Nanobody design against an Acidithiobacillus DUF302 protein

The starting design was a 121-residue nanobody that modelling could not place reliably on its target, a DUF302 domain-containing protein from Acidithiobacillus. All structures and binding effects described here were computed rather than measured. Residues are numbered sequentially along each chain, without an antibody numbering scheme.

Target sequence: MDNSLLAGLFHWYSPYDVAQTARQLEDALKVQGFTIFTHFDHSRAAQEVGYQMLPTEVLVFGNPKGGTPLMLAAPTLAIDLPSKILIRQDKNLTVEVFFNRRALK

Starting nanobody: QVQLQESGGGLVQAGGSLRLSCAASGRISSSIVSGWYRQAPGKERELVATIFGNGSTYYADSVRGRFTIARDNAKNTVYLQMNSLNPEDTAVYYCNALFISPSGLAPDDYWGQGTQVTVSS

Structure prediction before any mutation:
Amino acid sequence: MDNSLLAGLFHWYSPYDVAQTARQLEDALKVQGFTIFTHFDHSRAAQEVGYQMLPTEVLVFGNPKGGTPLMLAAPTLAIDLPSKILIRQDKNLTVEVFFNRRALK
Amino acid sequence: QVQLQESGGGLVQAGGSLRLSCAASGRISSSIVSGWYRQAPGKERELVATIFGNGSTYYADSVRGRFTIARDNAKNTVYLQMNSLNPEDTAVYYCNALFISPSGLAPDDYWGQGTQVTVSS
């Protein structure tokens, strides 16, 4: 599979609830020079259509200074940008944070 | 690639204090979040304290008021000051830090090898 990427989810646990975790991560990303483009609240969206879903939010963030050179070198990386962080509560009420892990060659 | 090296563990009497250090080979100020975890024999690894890139801190309930996490960007080190230690604090303590490359595509976390803290009664 010559053009396959090493796919996987990198994750770690947060001591905060989902909303506070998202706020802390947004602030930390901004300190590092990233822009937060948008924020999805999937559990709220699920509720609006009649489903119950444990807290689940996605942050969409990026920095063209970092992302543009990668897309010039490997244009199909554009499907993976801007980057995303998933923050969700699991069945054990533990809050998890996930990133797509990419091994750049 | 970032390397993390813990130091400062050892044997201490109950009620005593220790200061753990985690020296980073990369710039620790560039981490999104860093912190300390611990694992006692037969138990799951648990979060002890966290410091975010914006300076916000968190402490597990079992250590709140006794432990303090701090980051010294000039020394490229994260510290855990542990006061009023009790035998239930006995564990291997691990430093952890999460970095994200400027592109946002290559998040990676790094772990130290751990340092033993033993609190005698």
């Amino acid at each position: 599979m010559d053009n396959s990427l090493l796919a996987g989810l990198f994750h770690w646990y947060s001591p905060y609830d989902v909303a506070q975790t998202a706020r802390q991560l947004e602030d930390a990303l901004k300190v590092q020079g990233f822009t937060i483009f948008t924020h999805f609240d999937h559990s709220r969206a699920a509720q609006e259509v009649g489903y119950q879903m444990l807290p689940t939010e996605v942050l969409v963030f990026g920095n063209p200074k970092g992302g543009t050179p990668l897309m010039l070198a490997a244009p199909t990386l554009a499907i993976d940008l801007p980057s995303k962080i998933l923050i969700r509560q699991d069945k054990n009420l533990t809050v998890e944070v996930f990133f797509n892990r990419r091994a750049l060659k | 690639q970032v390397q993390l090296q813990e130091s400062g563990g050892g044997l201490v009497q109950a009620g005593g204090s220790l200061r753990l250090s985690c020296a980073a080979s990369g710039r620790i100020s560039s981490s999104i979040v860093s912190g300390w975890y611990r694992q006692a024999p037969g138990k799951e690894r648990e979060l002890v304290a966290t410091i975010f890139g914006n300076g916000s801190t968190y402490y597990a309930d079992s250590v709140r008021g006794r432990f303090t996490i701090a980051r010294d960007n000039a020394k490229n080190t994260v510290y855990l000051q542990m006061n009023s230690l009790n035998p239930e604090d006995t564990a291997v303590y691990y430093c952890n830090a999460l970095f994200i490359s400027p592109s946002g595509l290559a998040p990676d976390d790094y772990w130290g090898q751990g340092t033993q803290v033993t609190v005698s009664s």

The first step, N54H in CDR2, was predicted to improve binding greatly. The nanobody now had a defined position, with His54 lying along a target helix at Gln24, Asp27 and Ala28 and hydrogen-bonding to Gln24 and the Ala28 backbone. Histidine's combination of a flat ring and polar nitrogens probably suited this partly polar surface. The mutation was kept.

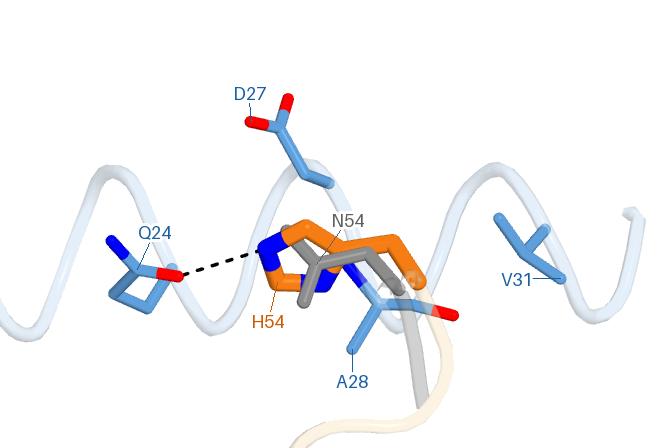
N54H beside target Gln24, Asp27, Ala28 and Val31, with the old side chain gray, the new one orange and the target's residues blue. Dashes in these pictures mark polar contacts in a single prediction; the discussion ignores those that don't recur across predictions.

P107M in CDR3 outperformed that design in silico and was also kept. Proline had contacted the target's Phe10, Phe99 and Arg101, whereas methionine met Phe10, Ile85 and Phe99, suggesting that its flexible, nonpolar chain reached further into this hydrophobic strand surface. Next door, binder Asp108 gained a salt bridge to target Arg101.

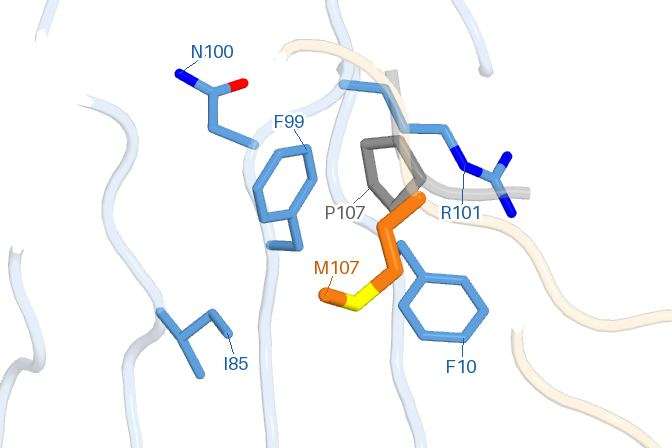
P107M with target Phe10, Ile85, Phe99 and Arg101.

S101D in CDR3 left predicted binding essentially unchanged and was not adopted. Serine had only grazed target Phe34. Aspartate also brushed target Arg102, but the opposite charges formed no salt bridge.

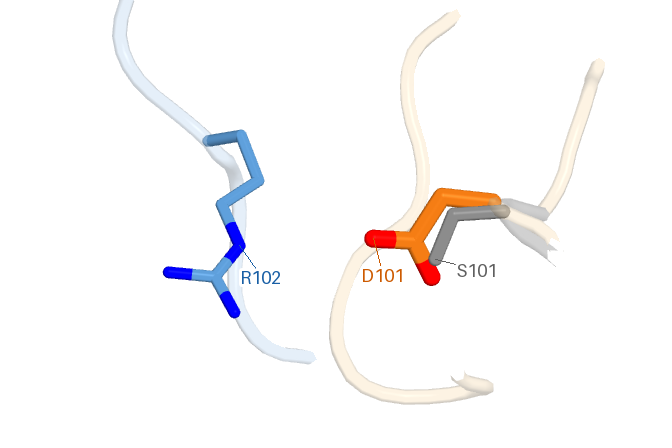
S101D near target Arg102.

With G53R in CDR2, the modelled interface deteriorated sharply, so glycine stayed. Arginine turned faint contact with the target's Ala28 and Val31 into packing against both and Gln32, but binder Ser29 lost its backbone hydrogen bond to Gln32. A long, charged side chain may have been hard to accommodate against this largely nonpolar stretch of helix.

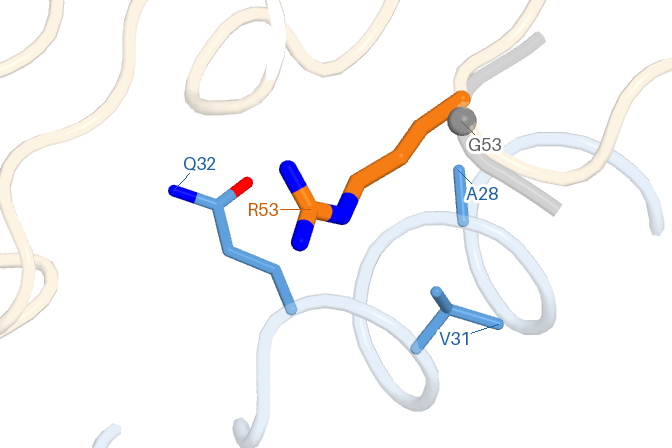
G53R with target Ala28, Val31 and Gln32.

F52L/L105P, spanning CDR2 and CDR3, gave a far poorer predicted binder and was discarded. Binder Phe52 had rested against the target's Tyr16 and Gln24, and Leu105 against Leu70 and Leu81; afterwards the nanobody could no longer be placed reliably. Losing the aromatic ring, constraining the loop with proline, or both could have been responsible.

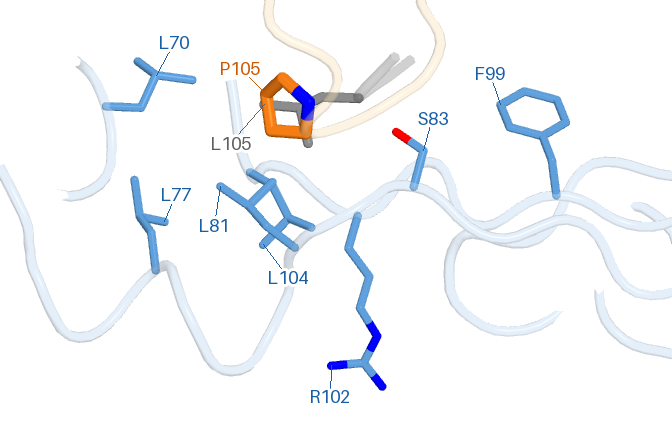
L105P with target Leu70, Leu77, Leu81 and Ser83.

P102Y in CDR3 made little difference in silico and was set aside. Where proline had skimmed the target's Phe34 and Asn63, tyrosine lay against Lys65 and Gly66 and hydrogen-bonded through its backbone to Asn63. Losses elsewhere, including the backbone hydrogen bond from binder Thr57 to target Tyr16, may have offset these gains.

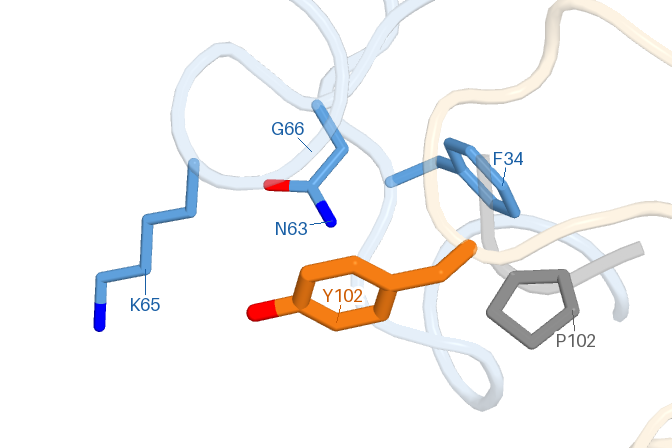
P102Y with target Phe34, Asn63, Lys65 and Gly66.

I32F in CDR1 was predicted to impair binding severely and was rejected. Isoleucine had sat lightly against the target helix at Leu25, Ala28, Leu29 and Gln32, and with phenylalanine no dependable binding position emerged. There was probably too little room for a rigid ring.

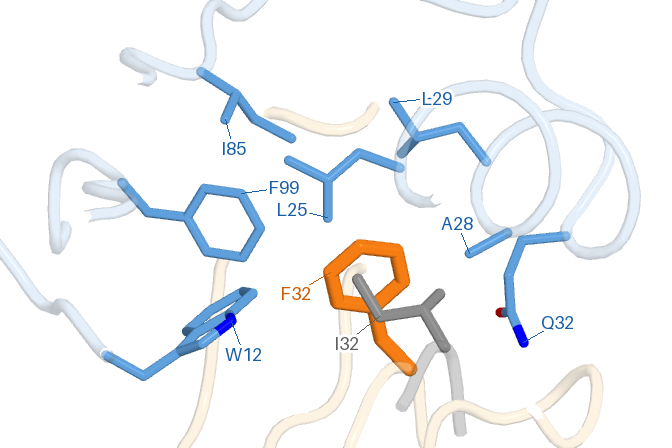
I32F with target Leu25, Ala28, Leu29 and Gln32.

A106Y in CDR3 performed about as well in silico as the best design so far, and was not retained. Alanine had hardly reached target Phe99, while tyrosine spread over Asn100, Arg101, Arg102 and Leu104. Binder Asp108 switched its salt bridge from Arg101 to Arg102. The extra contact near the end of the target chain brought no evident benefit.

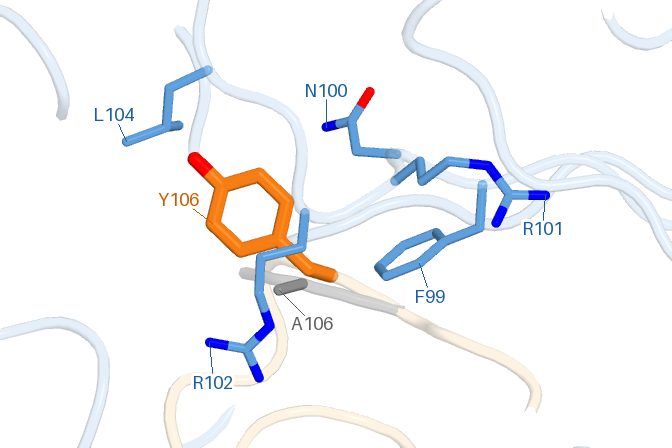
A106Y with target Asn100, Arg101, Arg102 and Leu104.

The modelled interface improved with T50F/P102Y, and both mutations were carried forward. In CDR2, Thr50 had made no lasting target contact, but phenylalanine nestled against the target's Trp12, Pro15 and Tyr16. Binder Tyr102 again engaged Asn63, Lys65 and Gly66. Since P102Y alone had been neutral in the same background, the gain probably came from Phe50 filling a ring-lined site, although it may have needed Tyr102 as well.

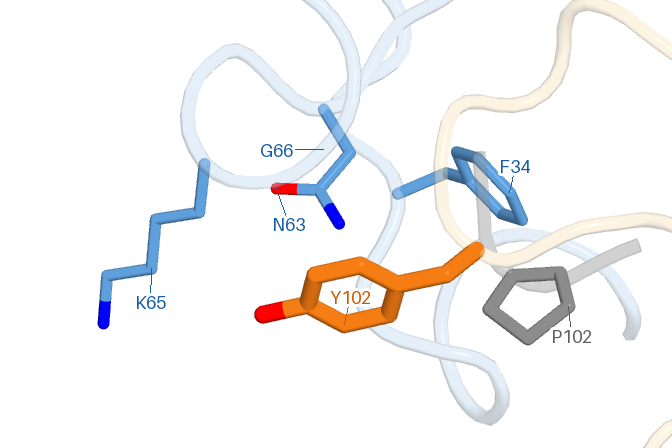
P102Y with target Phe34, Asn63, Lys65 and Gly66.

G104N/L105D in CDR3 underperformed heavily in silico and was dropped. Binder Gly104 had made a backbone hydrogen bond to target Ser83, and Leu105 had contacted Leu70, Leu77, Leu81 and Arg102. Aspartate took over the bonding to Ser83 but gave up that packing, asparagine made only glancing contacts, and binder Tyr102 lost its hold on Asn63, Lys65 and Gly66. Placing a charge by the leucine cluster was plausibly costly, but losing glycine's flexibility could also have mattered.

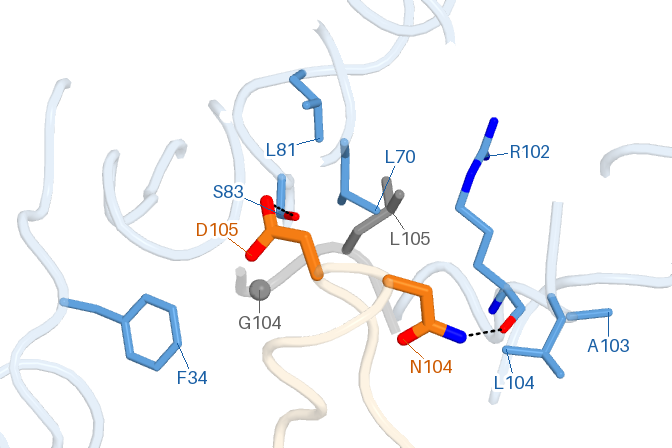
G104N/L105D with target Leu70, Leu81, Ser83 and Arg102.

I32F, tried in the design now carrying Phe50 and Tyr102, again gave a much poorer predicted binder and was not kept. Isoleucine's light contact with the target's Leu25, Ala28 and Leu29 gave way to an uncertain placement of the whole nanobody. The repeat supported the idea that space here was tight.

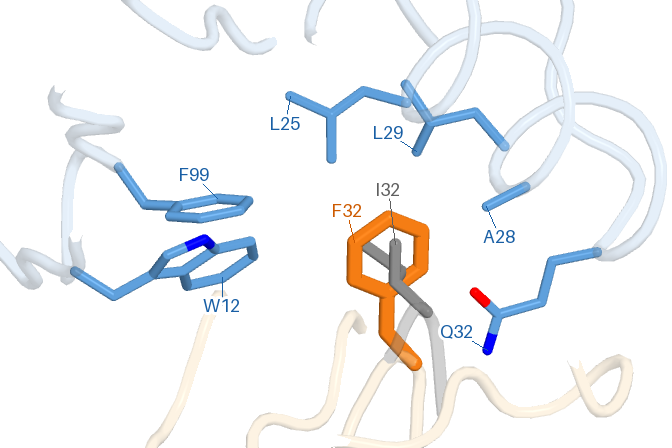
I32F with target Leu25, Ala28 and Leu29.

The reversion M107P was predicted to impair binding, so methionine remained. Methionine had contacted the target's Ile85 and Phe99; proline touched Phe10, Phe99, Asn100 and Arg101 but missed Ile85. Binder Tyr102 also lost its backbone hydrogen bond to Asn63. Reaching into the hydrophobic patch seemed to matter more than touching a wider area.

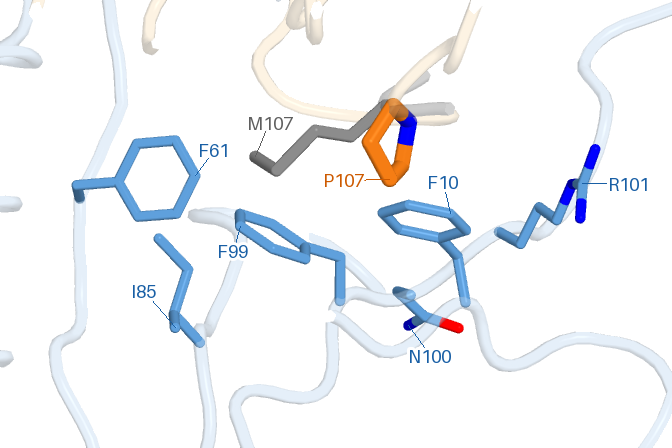
M107P with target Phe10, Ile85, Phe99 and Arg101.

H54N, another reversion, underperformed the best design so far in silico, and histidine was retained. Asparagine kept contact only with target Asp27, losing histidine's hydrogen bonds to Gln24 and the Ala28 backbone and its packing along the helix to Val31. Polarity alone apparently could not replace the ring's reach and shape.

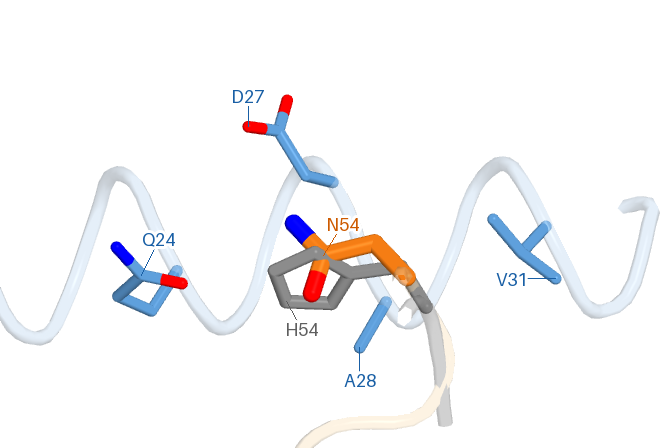
H54N with target Gln24, Asp27, Ala28 and Val31.

L105Y/A106I in CDR3 had no clear effect on predicted binding and was passed over. Tyrosine preserved leucine's contacts with the target's Leu70, Leu77, Leu81 and Arg102, adding Asp80 and a backbone hydrogen bond to Arg102. Isoleucine extended alanine's contact with Arg102 to Ala103 and Leu104. Binder Met107, however, lost touch with Ile85, which may have cancelled any gain.

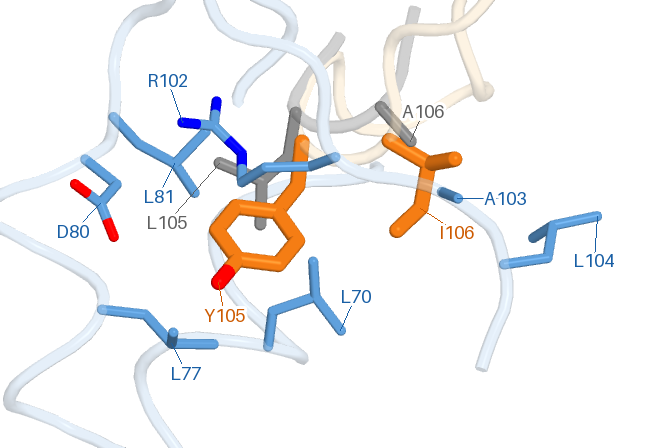
L105Y/A106I with target Leu70, Leu77, Asp80, Leu81 and Arg102.

After D109W/Y110F, at the end of CDR3, the modelled interface was neither better nor worse, and the pair was left out. Tryptophan added target Trp12 to aspartate's contact with Phe10, and phenylalanine sat more firmly against target Leu104 than tyrosine had. Meanwhile binder Leu98 lost Phe10 and framework Leu47 lost Pro15, so the packing seemed mostly to have been redistributed.

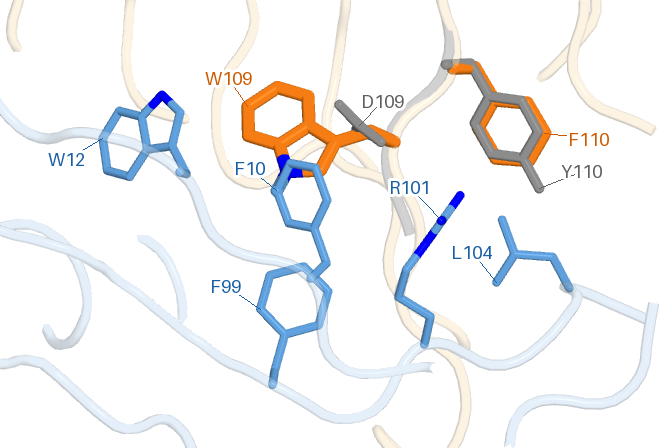
D109W/Y110F with target Phe10, Trp12 and Leu104.

G53V produced a better predicted binder and was adopted. Glycine had scarcely met the target's Ala28 and Val31, whereas valine fitted against both and Gln32. Arginine had reached the same residues, so the difference probably lay in valine being compact and nonpolar. It also left the hydrogen bond between binder Ser29 and target Gln32 intact.

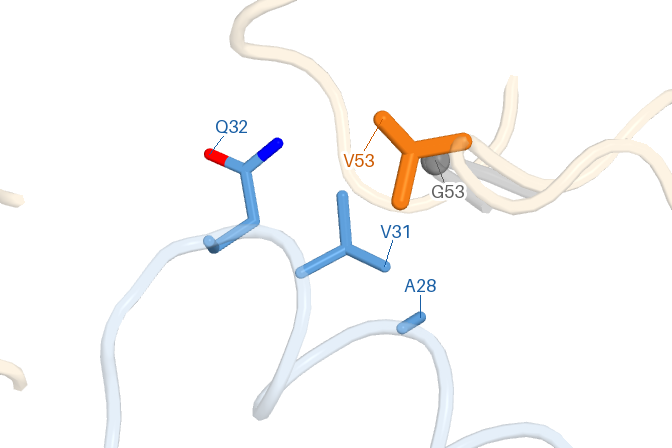
G53V with target Ala28, Val31 and Gln32.

The modelled interface deteriorated with V53L/I100L, which was not kept. Leu53 met the same helix residues as valine. In CDR3, Leu100 retained isoleucine's contacts with the target's Phe34 and Phe61, adding Phe99 and a backbone hydrogen bond to Gln32. However, binder Ser29 and Tyr102 lost their backbone hydrogen bonds to Gln32 and Asn63. Either change in side-chain shape could have displaced the loops.

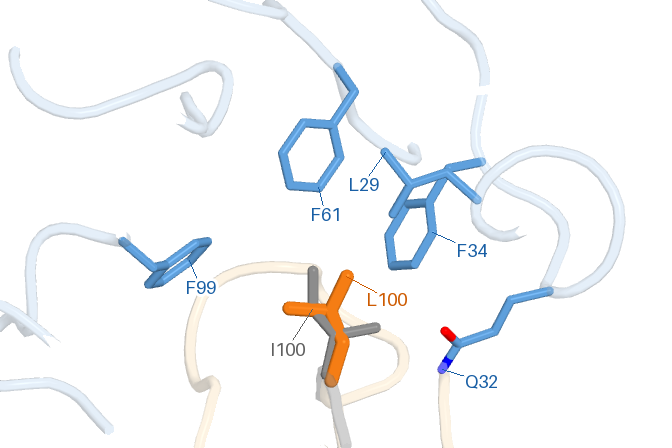
I100L with target Gln32, Phe34, Phe61 and Phe99.

A106D left predicted binding about where it was and was not taken up. Like alanine, aspartate only brushed target Phe99, and it came near Arg101 without forming a salt bridge. Together with the tyrosine and isoleucine variants, this suggested a tolerant position with little to offer.

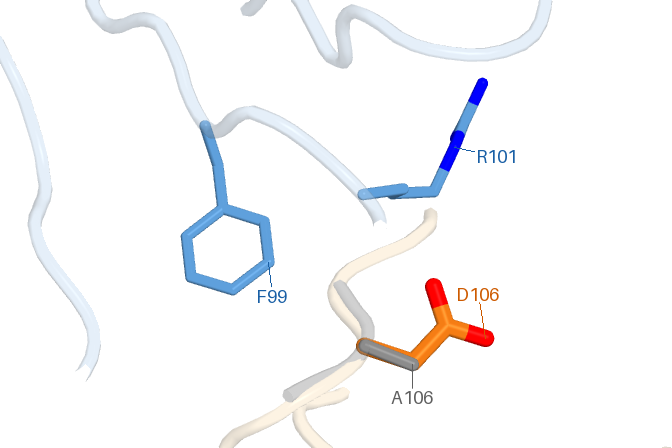
A106D near target Phe99 and Arg101.

The best design overall carried T50F/G53V/N54H/P102Y/P107M. It was a far better predicted binder than the starting nanobody, and its interface was modelled with confidence.

Final nanobody: QVQLQESGGGLVQAGGSLRLSCAASGRISSSIVSGWYRQAPGKERELVAFIFVHGSTYYADSVRGRFTIARDNAKNTVYLQMNSLNPEDTAVYYCNALFISYSGLAMDDYWGQGTQVTVSS

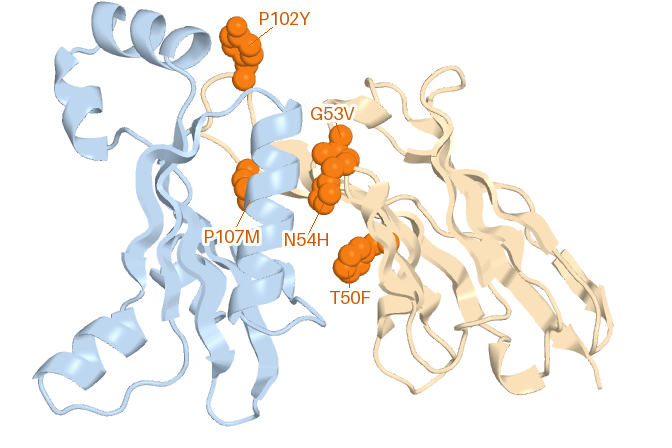
The final complex, with the target pale blue, the nanobody pale orange and side chains that differ from the start shown as orange spheres.

Against this target, the predictions favor a CDR2 shaped to one helix and the aromatic patch nearby. Binder His54 supplied hydrogen bonds and packing around target Gln24 and Ala28, compact Val53 fitted against Ala28, Val31 and Gln32, and aromatic Phe50 covered Trp12, Pro15 and Tyr16, with Phe52 alongside. In CDR3 they favor flexible, hydrophobic Met107 reaching the target's Phe10, Ile85 and Phe99. Binder Ile100 against Phe34 and Phe61, Gly104 at Ser83 and a large, mostly nonpolar residue at 105 by the leucine cluster also appear worth keeping, though these positions were changed only in pairs.

The predictions disfavor phenylalanine at binder position 32, arginine at 53, asparagine at 54 and proline at 107, as well as the pairs F52L/L105P, G104N/L105D and V53L/I100L. Extra bulk or charge at 101, 106 and 109 offered no predicted gain, and new contacts tended not to help when they came at the expense of existing backbone hydrogen bonds.